The target was the ribosomal silencing factor RsfS from Bacillales: MTLDLVEVAKLAVQAAEEKKAVRPVILDIQGLSVIADYFVIASGHSEKQVQSIATGVKDSLEEAGVHVRGVEGYDQGRWVLIDAGDVVIHIFHRDERDFYDLERLWGDAKTVGVQ

The starting binder was an antibody Fv: VH: EVKLEESGGGLVQPGGSMKLSCAASGFSFSGQIMDWVRQSPEKGLEWVAEIHSILGILAIHYAESVKGRFTVSRDDSKSSVYLQMNSLRAEDTGIYYCSGDNQAYWGQGTLVTVSA VL: QVVLTQSPGIMSASPGEKVTITCSASSSVSKMYWFQQKPGTSPKLWIYSTSKLISGVPARFRGSGSGTSYSLTISRMEAEDAATYYCQQRGSTSITFGGGTKLEIK

Co-folded model of the target and the binder:
């Protein structure tokens, strides 16, 4: 029925990988935030691929019974934010991933192994 | 047109307090990475603090020289960032800039002078 | 904290001359950022992620380097390039600037 939160994050990674996402990672932010537990960060090479990855992630989460509360930035395909509550998924165009560098910004977070 | 406008600077004695404000317009403020950076002739550019908010989830970092004395905050409903400065020292004197979109946009700065 | 040392502190160049400004880090960093500042104005982000030019930055500018050694190069100096240039590194919890290089036109 309900996946635990790390498994939701891993499902998002699997869905992103099916769309050929680049370097998907999971950041454990539990010690840094009381609002969410995990960030998932991945990238695509083009706006169109970013949109495809984002759609794949959203669809896979919903098929598994995970509620997606919102999606922001889809139309531009440069930084798509998928709000799954305690898991927040970031799908970047590769240039924006380099520019914003959220992994540095949240560098106190531990990286979760993706088997 | 992107615009960042700092305010609240002025003259203050050592040990005093001051709050700076930065009002943003012309871009979507939500999700922005905002910074405070200061500049003096003696020290050049010094990063002071950063604040990022995604869905109310905050990442906040301070320069070691201001940690414990300065507090950065934001109010997304007002598209504003603030810098509360306590226990001010002469070394804190400088022009304080607000920057947005991960330092891509900068305001004109506000002068803070800490002098006995 | 990572200390950035820029060299030279001040330099002059004639129009058309190649300019190289260096930035040395006290420990290895993965990326370098560069800012341009003209007198009486705010700094402008000029180069990010070591080598990527901000939109509107002339193609004569180039960023390069790795580890502890980074540079900003202008292939042909123009009068409008006279400014102070700062390097910056961004660590996980701290951001630091170099001391600046003042570039003057001859």
């Amino acid at each position: 029925m309900t996946l635990d939160l790390v498994e939701v994050a891993k499902l998002a990674v699997q869905a992103a990988e099916e769309k050929k996402a680049v370097r998907p990672v999971i950041l454990d932010i539990q010690g840094l935030s009381v609002i969410a537990d995990y960030f998932v960060i991945a990238s695509g090479h083009s706006e169109k691929q970013v949109q495809s990855i984002a759609t794949g992630v959203k669809d896979s989460l919903e098929e598994a019974g995970v509620h997606v509360r919102g999606v922001e930035g889809y139309d531009q395909g440069r930084w798509v934010l998928i709000d799954a509550g305690d898991v927040v998924i970031h799908i970047f165009h590769r240039d924006e991933r380099d520019f914003y560098d959220l992994e540095r910004l949240w560098g106190d977070a531990k990286t979760v192994g993706v088997q | 047109e992107v615009k960042l406008e700092e305010s609240g600077g002025g003259l203050v004695q050592p040990g005093g307090s001051m709050k700076l404000s930065c009002a943003a317009s012309g871009f979507s403020f939500s999700g922005q990475i905002m910074d405070w950076v200061r500049q003096s002739p003696e020290k050049g550019l010094e990063w002071v603090a950063e604040i990022h908010s995604i869905l109310g989830i905050l990442a906040i970092h301070y320069a070691e020289s201001v940690k414990g004395r300065f507090t950065v905050s934001r109010d997304d409903s007002k598209s504003s960032v603030y810098l509360q400065m306590n226990s001010l020292r002469a070394e804190d004197t400088g022009i304080y800039y607000c920057s947005g979109d991960n330092q891509a946009y900068w305001g004109q700065g506000t002068l803070v002078t800490v002098s006995a | 904290q990572v200390v950035l040392t820029q060299s030279p502190g001040i330099m002059s160049a004639s129009p058309g001359e190649k300019v190289t400004i260096t930035c040395s880090a006290s420990s290895s960093v993965s990326k370098m950022y560069w800012f341009q500042q003209k007198p009486g104005t705010s700094p402008k982000l000029w180069i990010y992620s070591t080598s990527k030019l901000i939109s509107g930055v002339p193609a004569r500018f180039r960023g390069s380097g790795s580890g502890t050694s980074y540079s900003l190069t202008i292939s042909r100096m123009e009068a409008e390039d006279a400014a102070t240039y700062y390097c910056q590194q961004r660590g996980s919890t701290s951001i630091t600037f170099g001391g600046g290089t003042k570039l003057e036109i001859k």

The site combined a strand surface of the target (F39, W79, L81, V88, H90), a loop carrying I35 and A36, and a helix-and-loop stretch from D98 to D108. Heavy CDR-H2 covered the hydrophobic strands and target L105 and W106, CDR-H3 met target F99 and Y100, and the light chain added mostly polar contacts. Residues are numbered sequentially along each chain. All structures and binding outcomes were computed, and none was measured. Each step was compared with the baseline, the best design up to that point.

Heavy H52F raised predicted affinity. The histidine in CDR-H2 had packed only against target L105, whereas phenylalanine also reached W79 and L102. A larger, nonpolar ring probably suited this hydrophobic patch, and the change was carried forward.

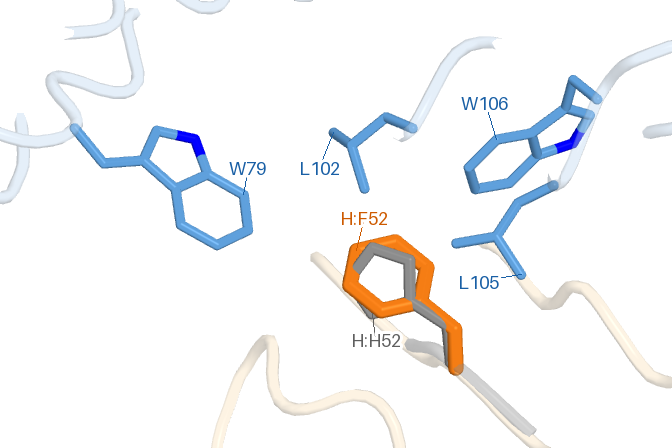
Heavy H52F, with the old side chain in gray, the new in orange, and target W79, L102, L105 and W106 in blue. In every panel, a dashed line is a polar contact in that particular model; only those that persist from model to model count as bonds in the text.

Heavy S30M/I54V/A104M with light K52N gave higher predicted affinity and became the baseline. The contacts did not explain the gain. Heavy residue 30 made no steady contact, heavy 54 stayed against target L81, heavy 104 still only grazed target F99, and light 52 gave up salt bridges to target D95 and D98.

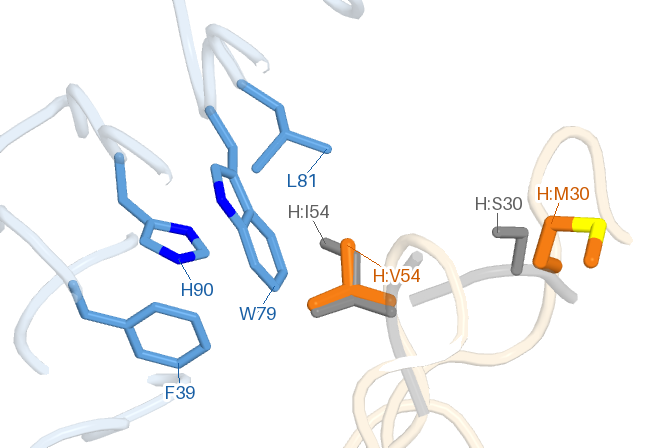
Heavy I54V and S30M with target F39, W79, L81 and H90.

With heavy I33V/F52Y, predicted affinity was lower. Valine kept the contact with target L105, but tyrosine lost the packing that phenylalanine by then made on target F39 and W79. A hydroxyl may have fitted poorly in these nonpolar surroundings, although neither change was tested alone.

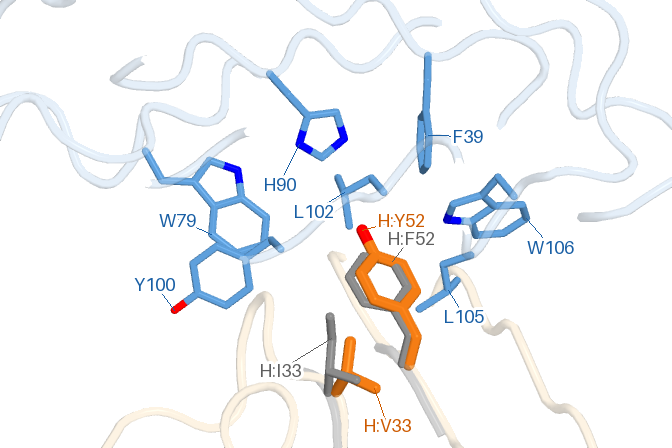
Heavy F52Y and I33V among target F39, W79, Y100, L102, L105 and W106.

Heavy D101G lowered predicted affinity sharply. The CDR-H3 aspartate had hydrogen-bonded to target Y100 and packed against it, while glycine hardly reached it. Neighbouring heavy N102 also lost its hold on target F99, suggesting that a side chain at heavy 101 helped to organise the loop.

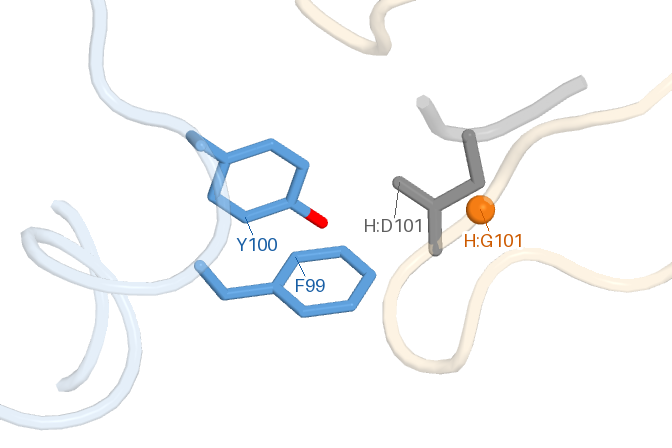
Heavy D101G beside target F99 and Y100.

The next step, heavy G56Y/N102M, left predicted affinity much lower. Tyrosine packed on target I35, but adjacent heavy L55 lost target V88. Methionine kept the packing on target F99 and Y100 without the asparagine's hydrogen bond to the F99 backbone. Either a disturbed CDR-H2 turn or the missing bond could have been responsible.

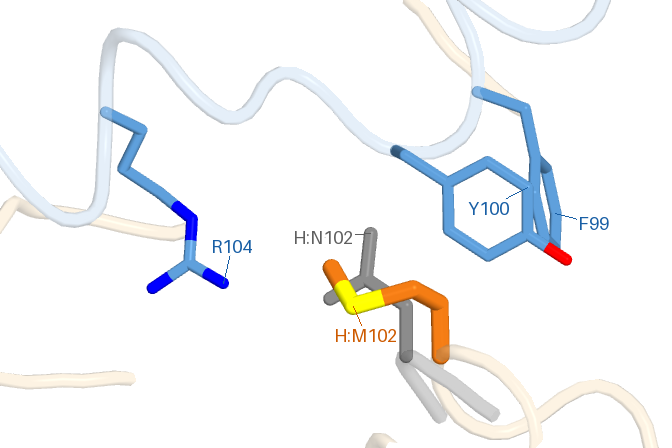
Heavy N102M with target F99, Y100 and R104.

Predicted affinity fell with heavy M104G. Both residues made only marginal contact with target F99, so the interface offered no clear explanation. Glycine may have left CDR-H3 more flexible or less well supported.

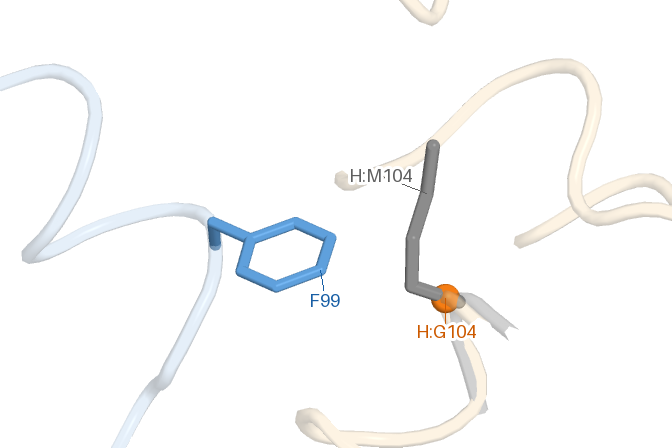
Heavy M104G near target F99.

Heavy L58P with light M32I/R90Q/T93N also produced lower predicted affinity. Heavy P58 gained a backbone hydrogen bond to target W106, and light Q90 one to target R104, while the other changed residues had little or no target contact. Heavy H61 lost target L105 and heavy N102 lost target Y100, but the decline could not be assigned to one change.

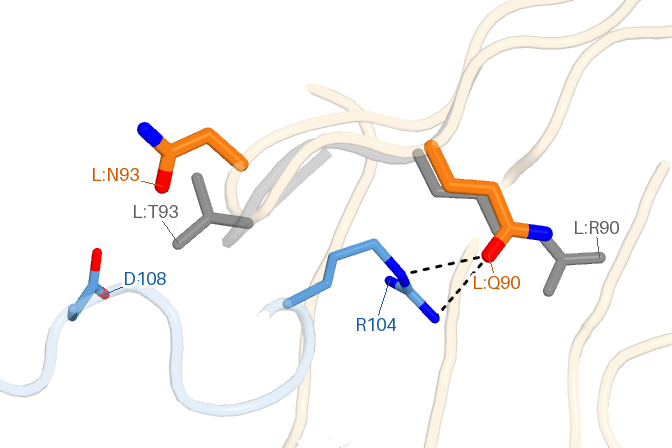
Light R90Q and T93N with target R104 and D108.

For heavy I57L/L58V/N102D with light Y33F, predicted affinity was far lower. Heavy L57 kept the isoleucine's partners, while heavy 58 and light 33 lost only faint contacts. Heavy D102 traded the hydrogen bond to the target F99 backbone for a salt bridge with target R104. That arginine lost its bond to the light G91 backbone and lay close to the like-charged light R90, which may have offset the new ion pair.

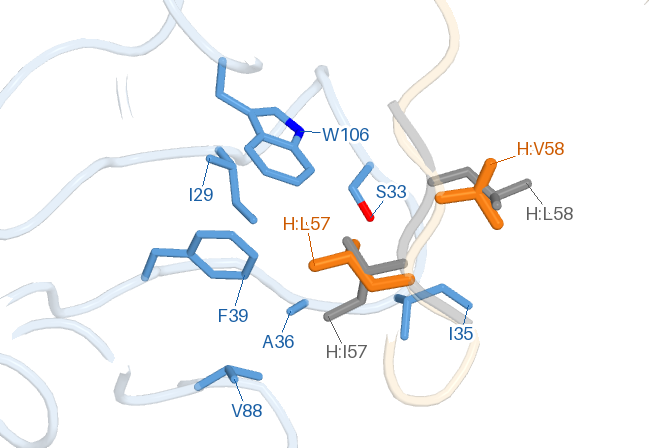
Heavy I57L and L58V with target I35, A36, F39 and W106.

Heavy M34D/N102M increased predicted affinity, and both changes entered the baseline. Heavy 34 had no steady target contact before or after. Methionine at heavy 102 again gave up the backbone hydrogen bond, but now packed on target L105 as well as F99 and Y100, and heavy F29 gained target E72 and G73. Broader nonpolar packing may have helped, though an indirect effect of heavy D34 remained possible. The result made heavy G56Y the likelier cause of the earlier decline with heavy N102M.

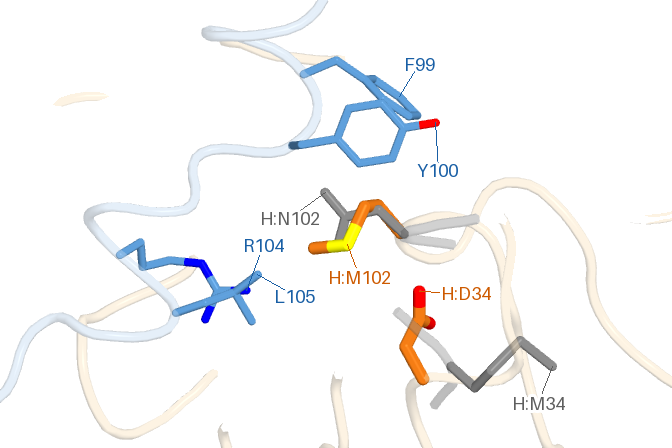
Heavy N102M and M34D with target F99, Y100, R104 and L105.

Heavy F29Y/D101E left predicted affinity essentially unchanged, and the baseline stood. Tyrosine kept the CDR-H1 packing on target E72, G73 and W79 and added hydrogen bonds to the backbone of E72 and W79. Glutamate lost the aspartate's bond to target Y100. Gain and loss may have cancelled, or glutamate may have supported the loop where glycine had not.

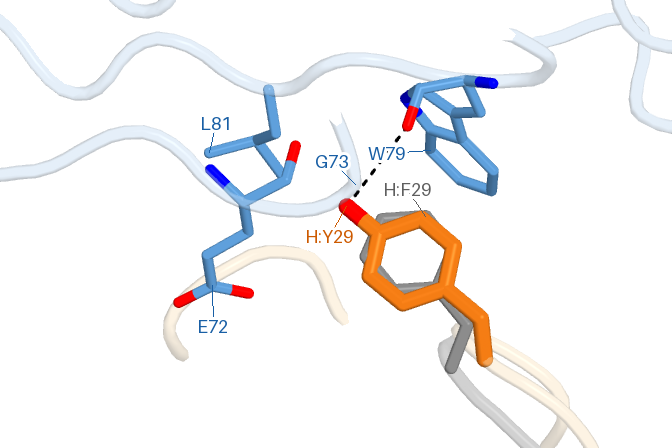
Heavy F29Y against target E72, G73, W79 and L81.

Combining heavy G56D/I57L with light Y48N/I95S reduced predicted affinity. Heavy L57 reached target I29 but lost W106, and heavy D56 remained at the margin of target I35. Light N48 still met target F99, though without an aromatic ring, and light 95 lost a faint contact with target R104. Poorer coverage of the target's aromatic residues was one possible cause.

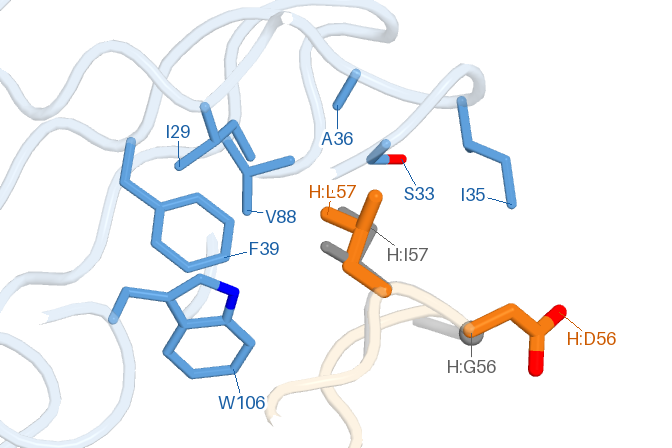
Heavy I57L and G56D with target I29, I35, A36, F39 and W106.

After heavy F29M/V54E with light R90T/S92K, predicted affinity was much lower, and the complex could not be modelled reliably. All the replaced residues had touched the target. Heavy V54 had lain against target F39, H90 and W106, where a carboxylate would probably be costly to bury, but its share of the loss was unknown.

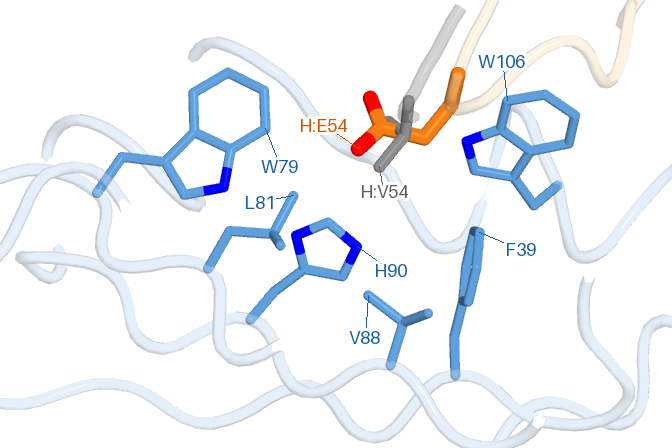
Heavy V54E with target F39, W79, L81, V88, H90 and W106.

A large drop in predicted affinity followed heavy M30Y/A59Y. Heavy residue 30, which now packed on target W79, did so as tyrosine too. Heavy Y59 kept target W106 but lost L105, and heavy F52 lost target W79 and W106. The space occupied by alanine was perhaps too small for a ring, forcing CDR-H2 to adjust.

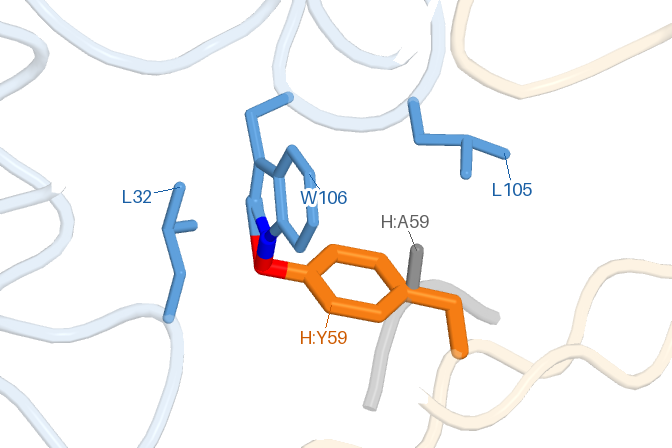
Heavy A59Y with target L32, L105 and W106.

Heavy I57S/M102E resulted in lower predicted affinity. Serine formed a hydrogen bond to target S33 but gave up the isoleucine's packing on I35, A36, F39 and W106. Glutamate stayed on target F99 and Y100 but lost L105. Both changes put polar groups on hydrophobic surface, a plausible source of the decline.

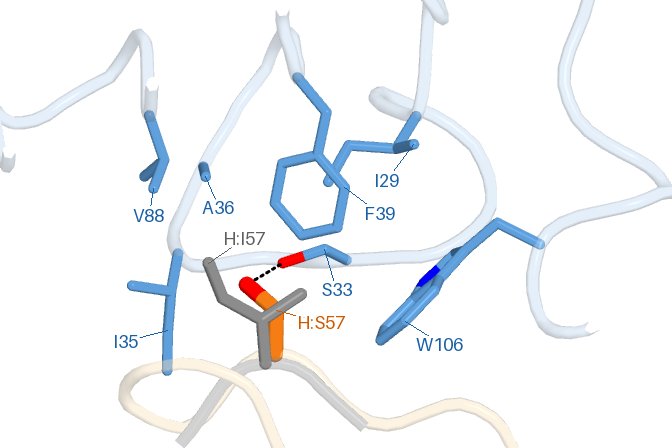
Heavy I57S with target S33, I35, A36, F39 and W106.

Predicted affinity was far lower with heavy V54P and light I95T, and the binding pose shifted. Heavy residue 54 left target F39, H90 and W106 for glancing contacts with Y100, L102, R104 and L105. Light 95 lost only a marginal contact with target R104, so distortion of CDR-H2 by proline seemed the likelier cause.

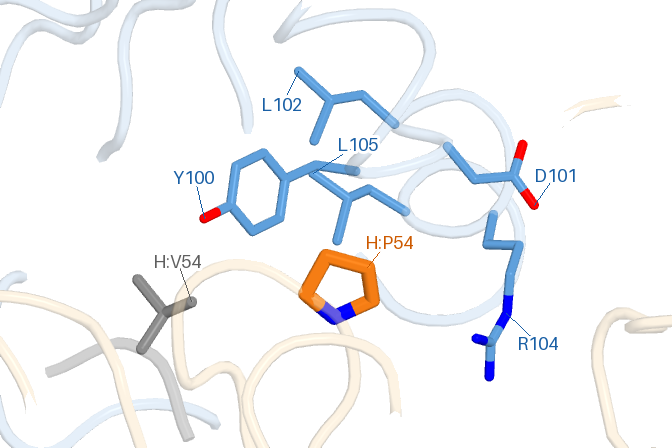
Heavy V54P, with the old binder laid onto the new pose, near target Y100, D101, L102, R104 and L105.

The reversion heavy M30S made no appreciable difference to predicted affinity, and methionine was retained. Serine still packed on target W79 and added packing and a hydrogen bond with Y100. In this background, the position appeared not to need a long side chain.

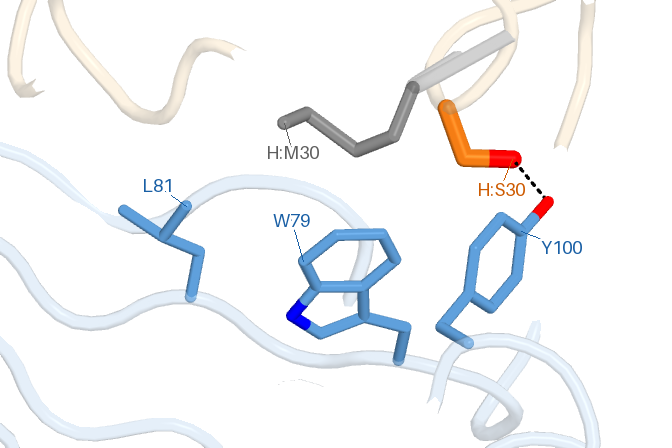
Heavy M30S with target W79, L81 and Y100.

Light Y48D greatly reduced predicted affinity and left no reliable model of the complex. The framework tyrosine had packed on target F99. Aspartate removed that ring and probably brought negative charge close to target D98. Together with the decline in the step containing light Y48N, this suggested a preference for an aromatic residue.

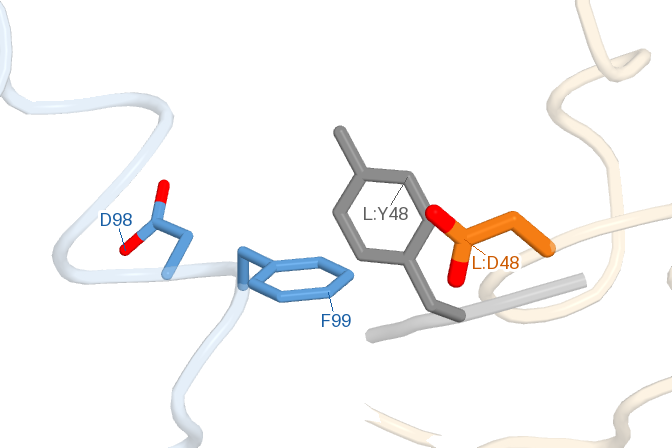
Light Y48D beside target D98 and F99.

The best design overall carried heavy S30M/M34D/H52F/I54V/N102M/A104M and light K52N. Its interface was modelled with confidence, and its predicted affinity was much higher than at the start: VH: EVKLEESGGGLVQPGGSMKLSCAASGFSFMGQIDDWVRQSPEKGLEWVAEIFSVLGILAIHYAESVKGRFTVSRDDSKSSVYLQMNSLRAEDTGIYYCSGDMQMYWGQGTLVTVSA VL: QVVLTQSPGIMSASPGEKVTITCSASSSVSKMYWFQQKPGTSPKLWIYSTSNLISGVPARFRGSGSGTSYSLTISRMEAEDAATYYCQQRGSTSITFGGGTKLEIK

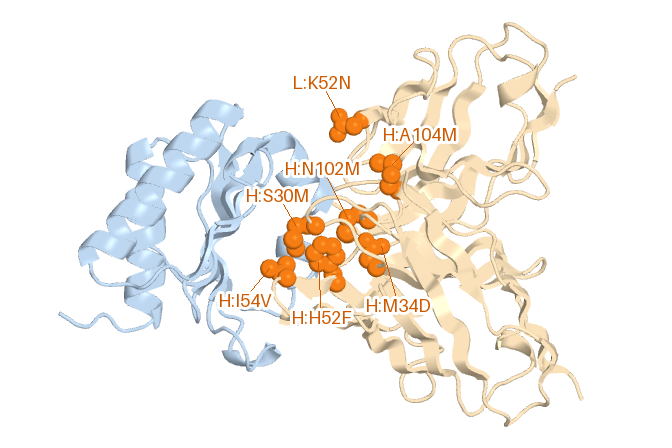
The final complex, with the target in pale blue, the binder in pale orange and the changed side chains as orange spheres.

Taken together, the predictions favoured a hydrophobic CDR-H2: phenylalanine at heavy 52 against target W79, L105 and W106, compact valine at heavy 54, and isoleucine at heavy 57 over target I35, A36, F39 and W106. They also favoured covering target F99 and Y100, with aspartate at heavy 101, methionine at heavy 102 (alongside heavy D34) and tyrosine at light 48. Around this core, the best model retained heavy L55 on target L81 and V88, an aromatic heavy 29 on target E72, G73 and W79, and salt bridges from heavy E50 to target R104 and from light K31 to target D98 and D101.

The clearest things to avoid were glycine at heavy 101 or 104 and aspartate at light 48. On the weaker evidence of combined changes, the predictions also disfavoured bulk at heavy 56 or 59, proline or glutamate at heavy 54, serine at heavy 57 and acids at heavy 102. New hydrogen bonds or salt bridges alone did not ensure higher predicted affinity, and preserving the nonpolar packing appeared to matter more.